Client: The target is a bacterial DUF433 domain-containing protein: MNKTMNDFIVSTPKILGGRPRINNTRVSVCSIAGWYRQGYSPEEISEQYEHLTLAQIYSALAYYHANKLEIERDIHREESEYERLLNEHHTLSKCA

The starting nanobody, numbered sequentially along its chain, is: EVQLVESGGGLVQAGGSLRLSCVASGIYLAGRAVAWYRQPPGNERDWVATIYYTKTYEADSVKGRFTVSRDNAKNTLYLQMNSLEPEDTATYYCWDHLEKIWGQGTLVTVSS

This is the structural model for those sequences.
């Protein structure tokens, strides 16, 4: 294969706020790393994204491991915001 | 470019069931928080259910009756609605948190 790692992972300021993503997709490295941190293998992750290849998945994971501090901060931010918002919805619906 | 399109709404008798679909284009729904909201006539939009990765959450008012799910092969979010009641009458919307976009909505009317 004559592709470089730069062929798979890109950052574009106006796409996903500049988050690293799989080239030609709106799938962030953060999203792929999120599956991986939950114990999913690259093969299991590829099943969540029917039209992504294992080469794309492994490239995102390689980027994650090479840039772990950056990507884990993104994951933590997204998880904390979603969990906080979901808990607020759940608490409010119980107050009746 | 990025779109969410809801379908499956309609008129149904109380006690009946419907399955709503939200088909995404331009994004994959996997690996992000995606939600159903509903807007009853003359009221504000209310949260119904959310899926995040494999975890699901439902509002207490629909828990046990509604189930949110996602089909990766079809890039589609579902809302299975059982034991429908007239107060479930609303326009149902799909929402993606990361892109901050809504679908156009699908109307569900539950007759008594």
């Amino acid at each position: 294969m004559n592709k470089t790692m730069n062929d798979f992972i890109v950052s574009t300021p106006k796409i996903l706020g500049g988050r690293p993503r799989i080239n030609n997709t709106r799938v962030s490295v953060c999203s792929i790393a999120g599956w991986y941190r939950q114990g999913y293998s690259p093969e299991e992750i590829s099943e969540q994204y029917e039209h992504l290849t294992l080469a794309q998945i492994y490239s995102a994971l390689a980027y994650y491991h090479a840039n772990k501090l950056e990507i884990e901060r993104d994951i933590h931010r997204e998880e904390s915001e979603y969990e906080r918002l979901l808990n607020e919805h759940h608490t409010l619906s119980k107050c009746a | 470019e990025v779109q969410l399109v809801e379908s499956g709404g309609g008129l149904v008798q109380a006690g009946g069931s419907l399955r709503l679909s939200c088909v995404a284009s331009g994004i994959y729904l996997a690996g992000r928080a995606v939600a159903w909201y509903r807007q009853p006539p003359g009221n504000e939009r209310d949260w119904v259910a959310t899926i995040y990765y494999t975890k699901t959450y439902e509002a207490d008012s629909v828990k046990g009756r509604f189930t949110v799910s996602r089909d990766n092969a079809k890039n589609t979010l579902y809302l299975q609605m059982n034991s429908l009641e007239p107060e479930d009458t609303a326009t149902y919307y799909c929402w993606d948190h990361l892109e901050k976009i809504w679908g156009q909505g699908t109307l569900v009317t539950v007759s008594s």

Consultant: All structures and binding effects here are computed predictions, not experimental findings.

Client: What happens to binding when the binder carries G31Y?

Consultant: Predicted binding deteriorates sharply. In CDR1, the backbone of G31 hydrogen-bonds to target S31. With tyrosine there, the binder has no reliable modelled placement, perhaps because the ring lacks room.

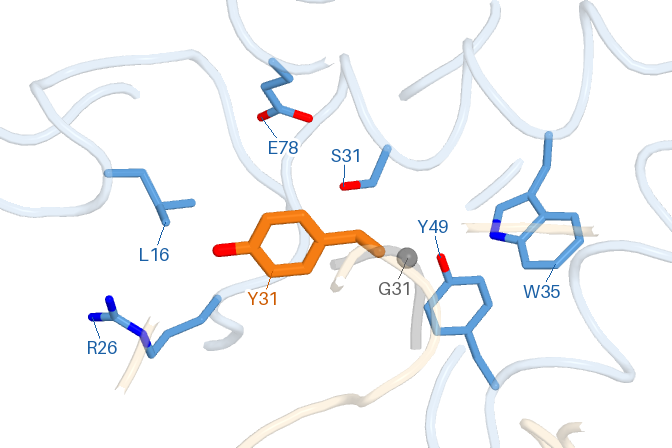
G31Y with target L16, R26, S31, W35, Y49 and E78, showing the old side chain in gray, the new in orange and the target's residues in blue. Throughout, dashed lines are the polar contacts of just the one model drawn; only those that persist from model to model count as bonds in the text.

Client: Does E58Y loosen the binder's hold?

Consultant: No, the predicted hold is about the same. E58 in CDR2 only grazes target H90, and tyrosine finds no lasting contact, so the starting design stays.

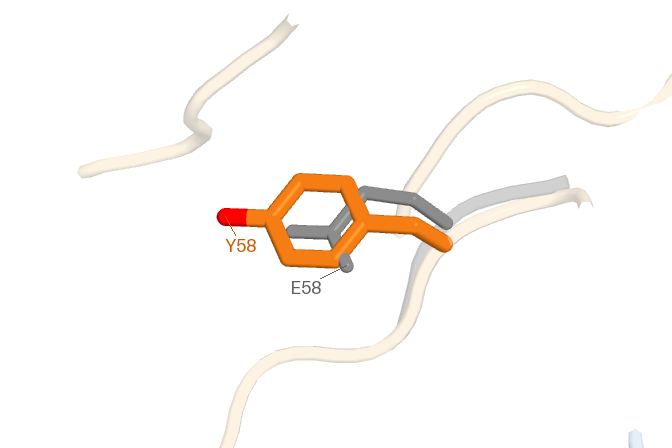
E58Y, with no target residue close enough to draw.

Client: How does I27F change affinity?

Consultant: It raises predicted affinity. Both side chains at this CDR1 position rest against target R26, but a flat ring may suit arginine's flat, charged end better. Although binder G31 loses its hydrogen bond to target S31, this becomes the best design so far.

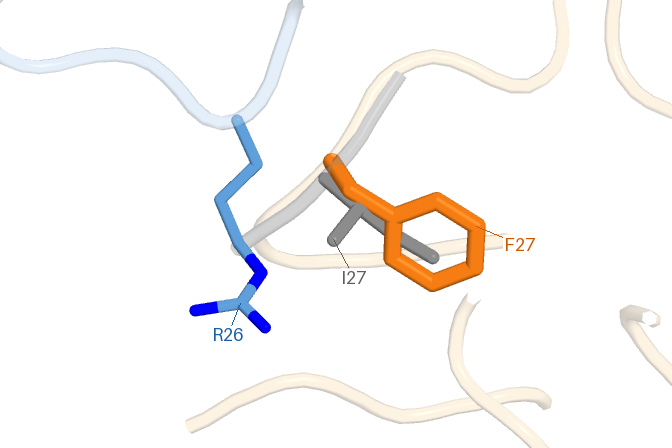
I27F with target R26.

Client: Would adding A33Y outcompete the best design so far?

Consultant: Yes, it is predicted to, and it carries forward. In CDR1, alanine touches only target Y82, while tyrosine spans E81, Y82 and L85, plausibly covering that helix better. Binder Y52 and Y57 also gain hydrogen bonds to target E78 and H90, respectively.

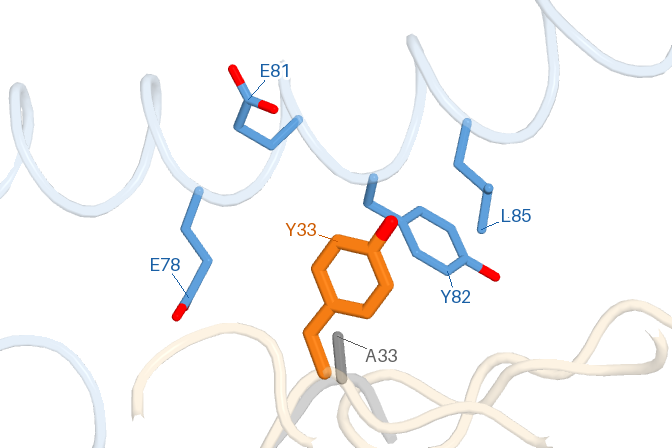
A33Y with target E78, E81, Y82 and L85.

Client: Y53L+K55M: keep or toss?

Consultant: Toss; predicted binding is far worse. In CDR2, L53 still lies against target G34, W35 and Q38 but cannot make tyrosine's hydrogen bond to the S31 backbone. Position 55 hardly meets the target either way. Binder Y52 also loses its bond to target E78. The lost bonds may matter, but this step cannot separate the replacements.

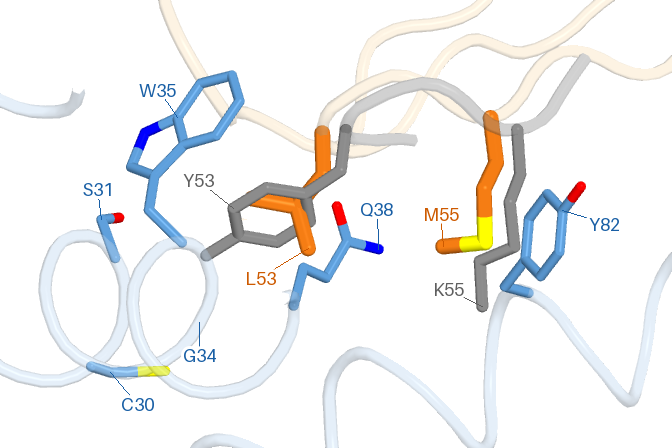
Y53L+K55M with target C30, S31, G34, W35, Q38 and Y82.

Client: What happens to binding with A30I+Y52K?

Consultant: It is expected to deteriorate greatly. In CDR1, I30 adds contact with target W35 but loses alanine's backbone hydrogen bond to Y49. In CDR2, Y52 lies against target E78, E79 and Y82, whereas lysine merely brushes E79, despite their opposite charges. The binder also shifts, and either replacement could be responsible.

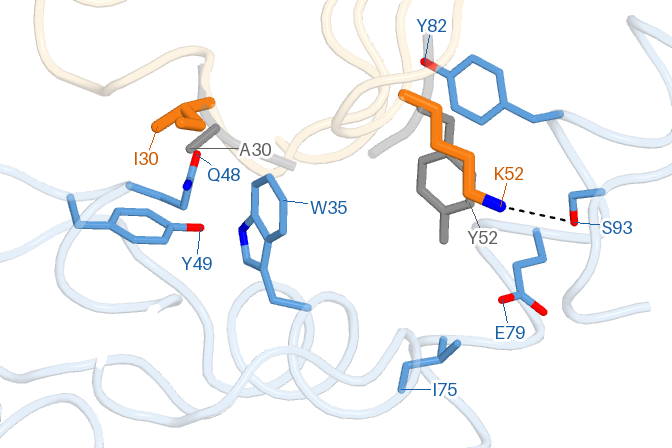
A30I+Y52K with target W35, Q48, Y49, I75, E79, Y82 and S93.

Client: Does V34T weaken the hold?

Consultant: No, the modelled hold is essentially unaffected. Neither valine nor threonine at this CDR1 position steadily touches the target, and valine stays.

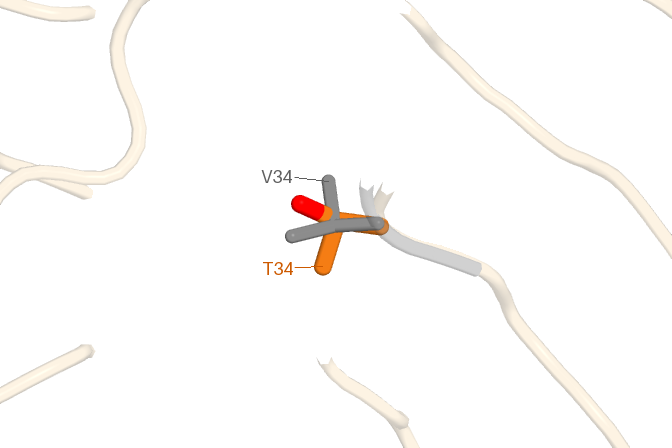
V34T, with no target residue near enough to show.

Client: How does G31Y+L98F change affinity?

Consultant: It lowers predicted affinity greatly. Y31 presses on target W35, which glycine only skims, and neighbouring binder A30 loses its backbone bond to target Y49. In CDR3, F98 meets target L16 and R19 just as leucine does. Since G31Y also fares badly alone, crowding at 31 is the likelier cause.

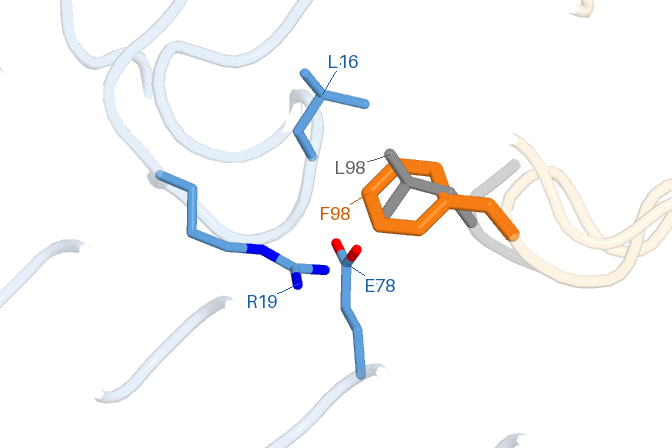
L98F with target L16, R19 and E78.

Client: Would Y52L outcompete the best design so far?

Consultant: No, it is predicted to lose. Leucine keeps contact with target E78 and Y82 but gives up E79 and the hydrogen bond to E78. In this arrangement, it may fit the acidic stretch of helix less well than tyrosine's longer, flatter side chain.

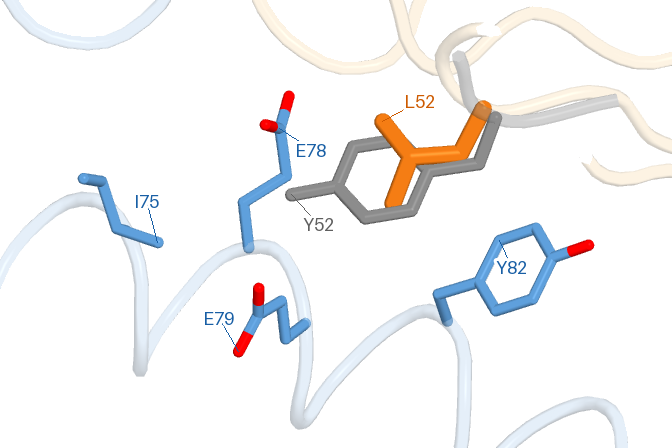
Y52L with target I75, E78, E79 and Y82.

Client: Y53V: keep or toss?

Consultant: Toss; computed binding worsens sharply. Valine still touches target W35 and Q38 but loses G34 and the bond to the S31 backbone. Leucine lacks that bond too, suggesting that this site rewards tyrosine's reach and hydroxyl.

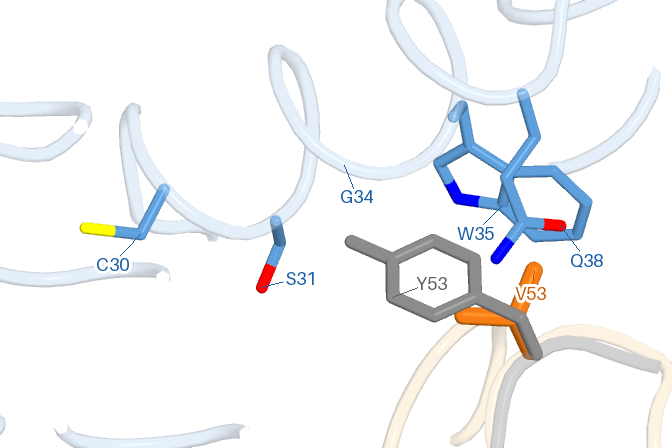
Y53V with target C30, S31, G34, W35 and Q38.

Client: What happens to binding with Y57F?

Consultant: Predicted binding stays level. In CDR2, phenylalanine keeps tyrosine's contact with target L86 but drops its packing and hydrogen bond with H90, which therefore seem dispensable. Y57 stays.

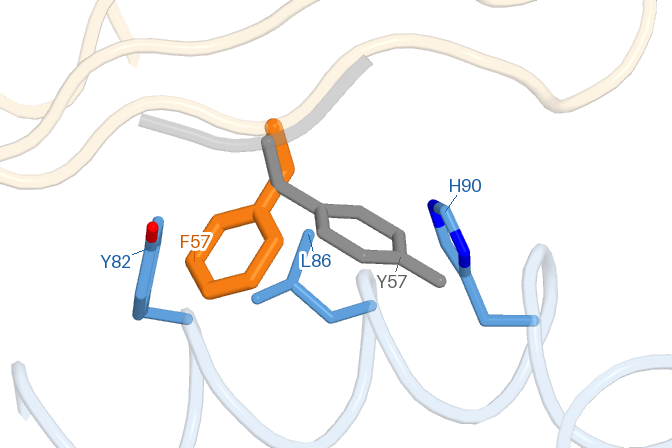
Y57F with target Y82, L86 and H90.

Client: Does H97F+L98T reduce the hold?

Consultant: No, the predicted hold becomes firmer, and both replacements carry forward. In CDR3, H97 touches target E81, whereas F97 settles against Y82, L85 and L86, a hydrophobic patch suited to a nonpolar ring. T98 largely lets go of target L16 and R19. The binder shifts: its Y33 moves onto target E78 and E79, and its Y37 hydrogen-bonds to target H89. Neither replacement can be credited alone.

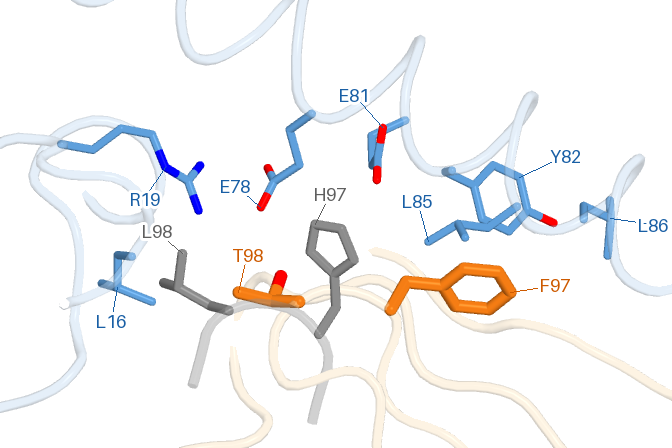
H97F+L98T with target L16, R19, E78, E81, Y82, L85 and L86.

Client: How does Y33F+Y52H change affinity?

Consultant: Predicted affinity is about unchanged, so both tyrosines stay. F33 preserves the packing against target E78, E79 and Y82. H52 only grazes target E78, so tyrosine's hydrogen bond there appears to count for little in the shifted arrangement.

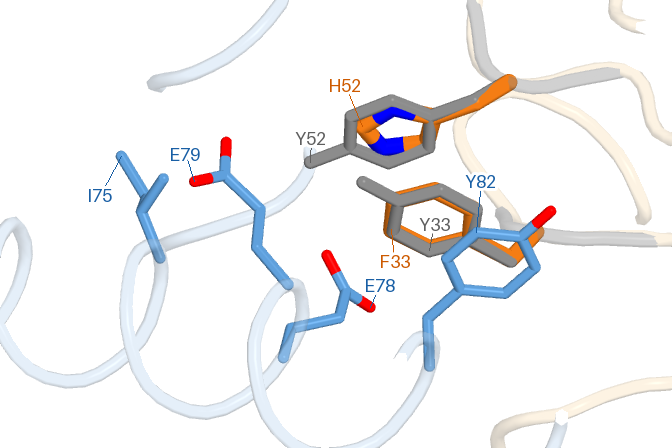
Y33F+Y52H with target I75, E78, E79 and Y82.

Client: Would E99Y outcompete the best design so far?

Consultant: No, it is predicted to lose by a wide margin. E99 in CDR3 forms a salt bridge with target R26. Tyrosine touches R26 and L16 but has no negative charge, and binder R32 also loses its bond to the target R26 backbone. Extra packing apparently cannot make up for these polar links.

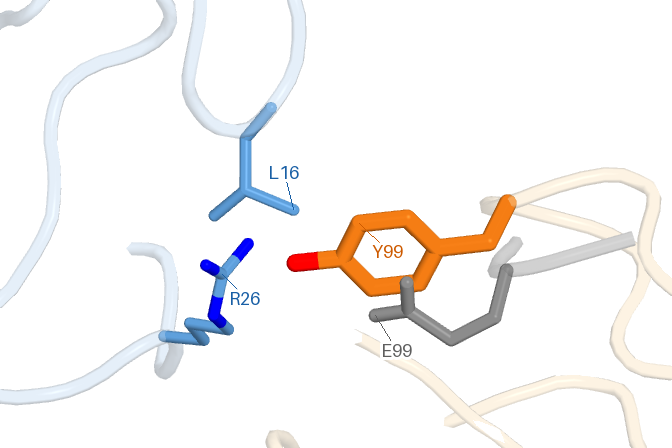
E99Y with target L16 and R26.

Client: Y52F: keep or toss?

Consultant: Either; predicted binding is similar, and Y52 stays. Phenylalanine loses the hydrogen bond and scarcely reaches target E78. That bond alone therefore seems not to explain leucine's earlier setback: a ring may be what matters, or the position may matter less since the shift.

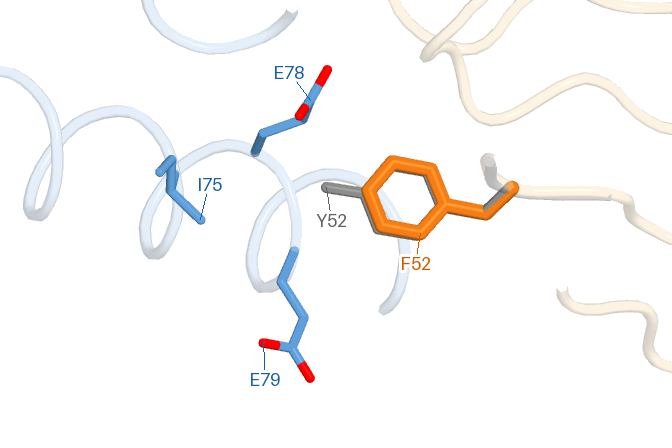
Y52F with target I75, E78 and E79.

Client: What happens to binding with Y28F+E99L?

Consultant: It is predicted to deteriorate. In CDR1, F28 still nestles against target V27, Y49 and L52 but loses the hydrogen bond to the H51 backbone. L99 touches target R26 without the salt bridge. Either loss could contribute.

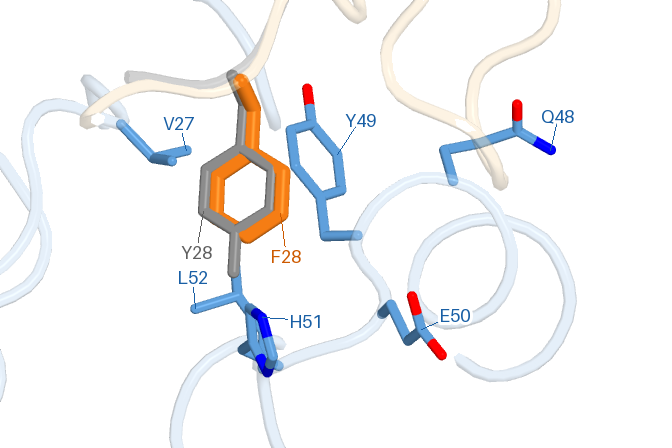
Y28F with target V27, Q48, Y49, E50, H51 and L52.

Client: Does E99L alone weaken the hold?

Consultant: Yes, the modelled hold is reduced. Leucine hardly reaches target R26, and both the salt bridge and binder R32's bond to the R26 backbone disappear. This again points to the charge, and could account for the previous step without proving Y28F harmless.

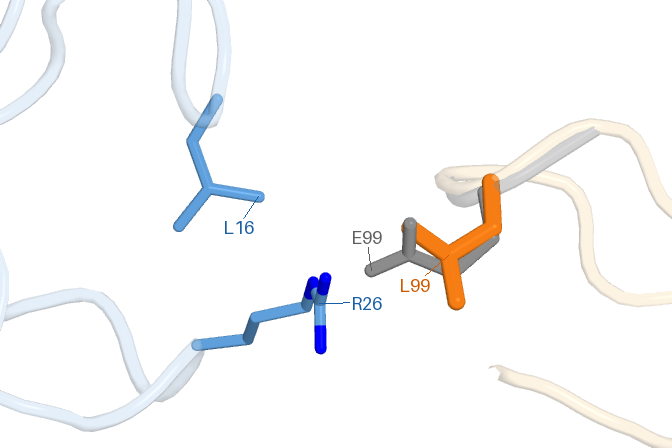
E99L with target L16 and R26.

Client: How does Y33L change affinity?

Consultant: It leaves predicted affinity about the same, so Y33 stays. Leucine keeps target Y82 and trades E78 and E79 for E81. This position seems to need more bulk than alanine offers, though not necessarily a ring.

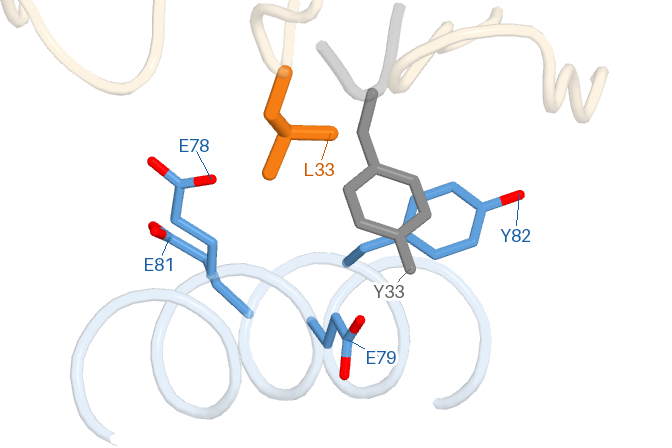
Y33L with target E78, E79, E81 and Y82.

Client: Which design is best overall?

Consultant: The one carrying I27F+A33Y+H97F+L98T, predicted to bind far better than the start, with a confidently modelled interface: EVQLVESGGGLVQAGGSLRLSCVASGFYLAGRYVAWYRQPPGNERDWVATIYYTKTYEADSVKGRFTVSRDNAKNTLYLQMNSLEPEDTATYYCWDFTEKIWGQGTLVTVSS

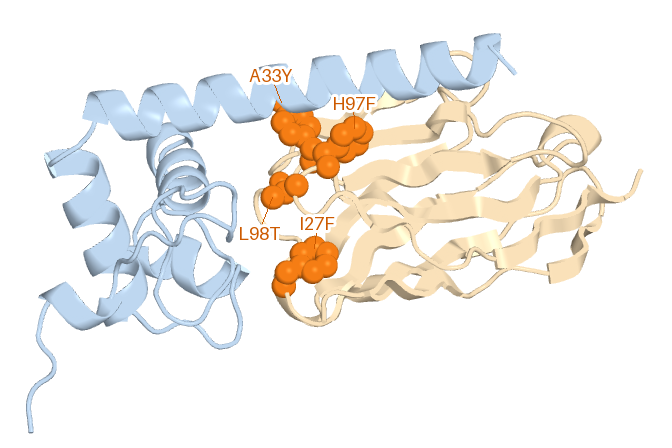
The final complex, with the target pale blue, the binder pale orange and the side chains that differ from the start as orange spheres.

Client: What does this target want from a binder?

Consultant: Around target R26, the predictions favor an aromatic ring at binder position 27 and a negative charge at 99. They favor tyrosine at 53, which packs against target G34, W35 and Q38 while bonding to the S31 backbone. Binder Y28 and A30 hold the loop around target Y49, though neither is changed alone.

Along the target helix from E78 to H89, they favor a sizeable side chain at binder position 33 and, as a pair, F97 with T98, placing a ring against target Y82, L85 and L86. Binder position 52 tolerates other rings in the final arrangement, while the replacements at 34, 57 and 58 make little difference.

They argue against bulk at binder position 31, aliphatic side chains at 53, uncharged ones at 99 and, at least before the shift, leucine at 52.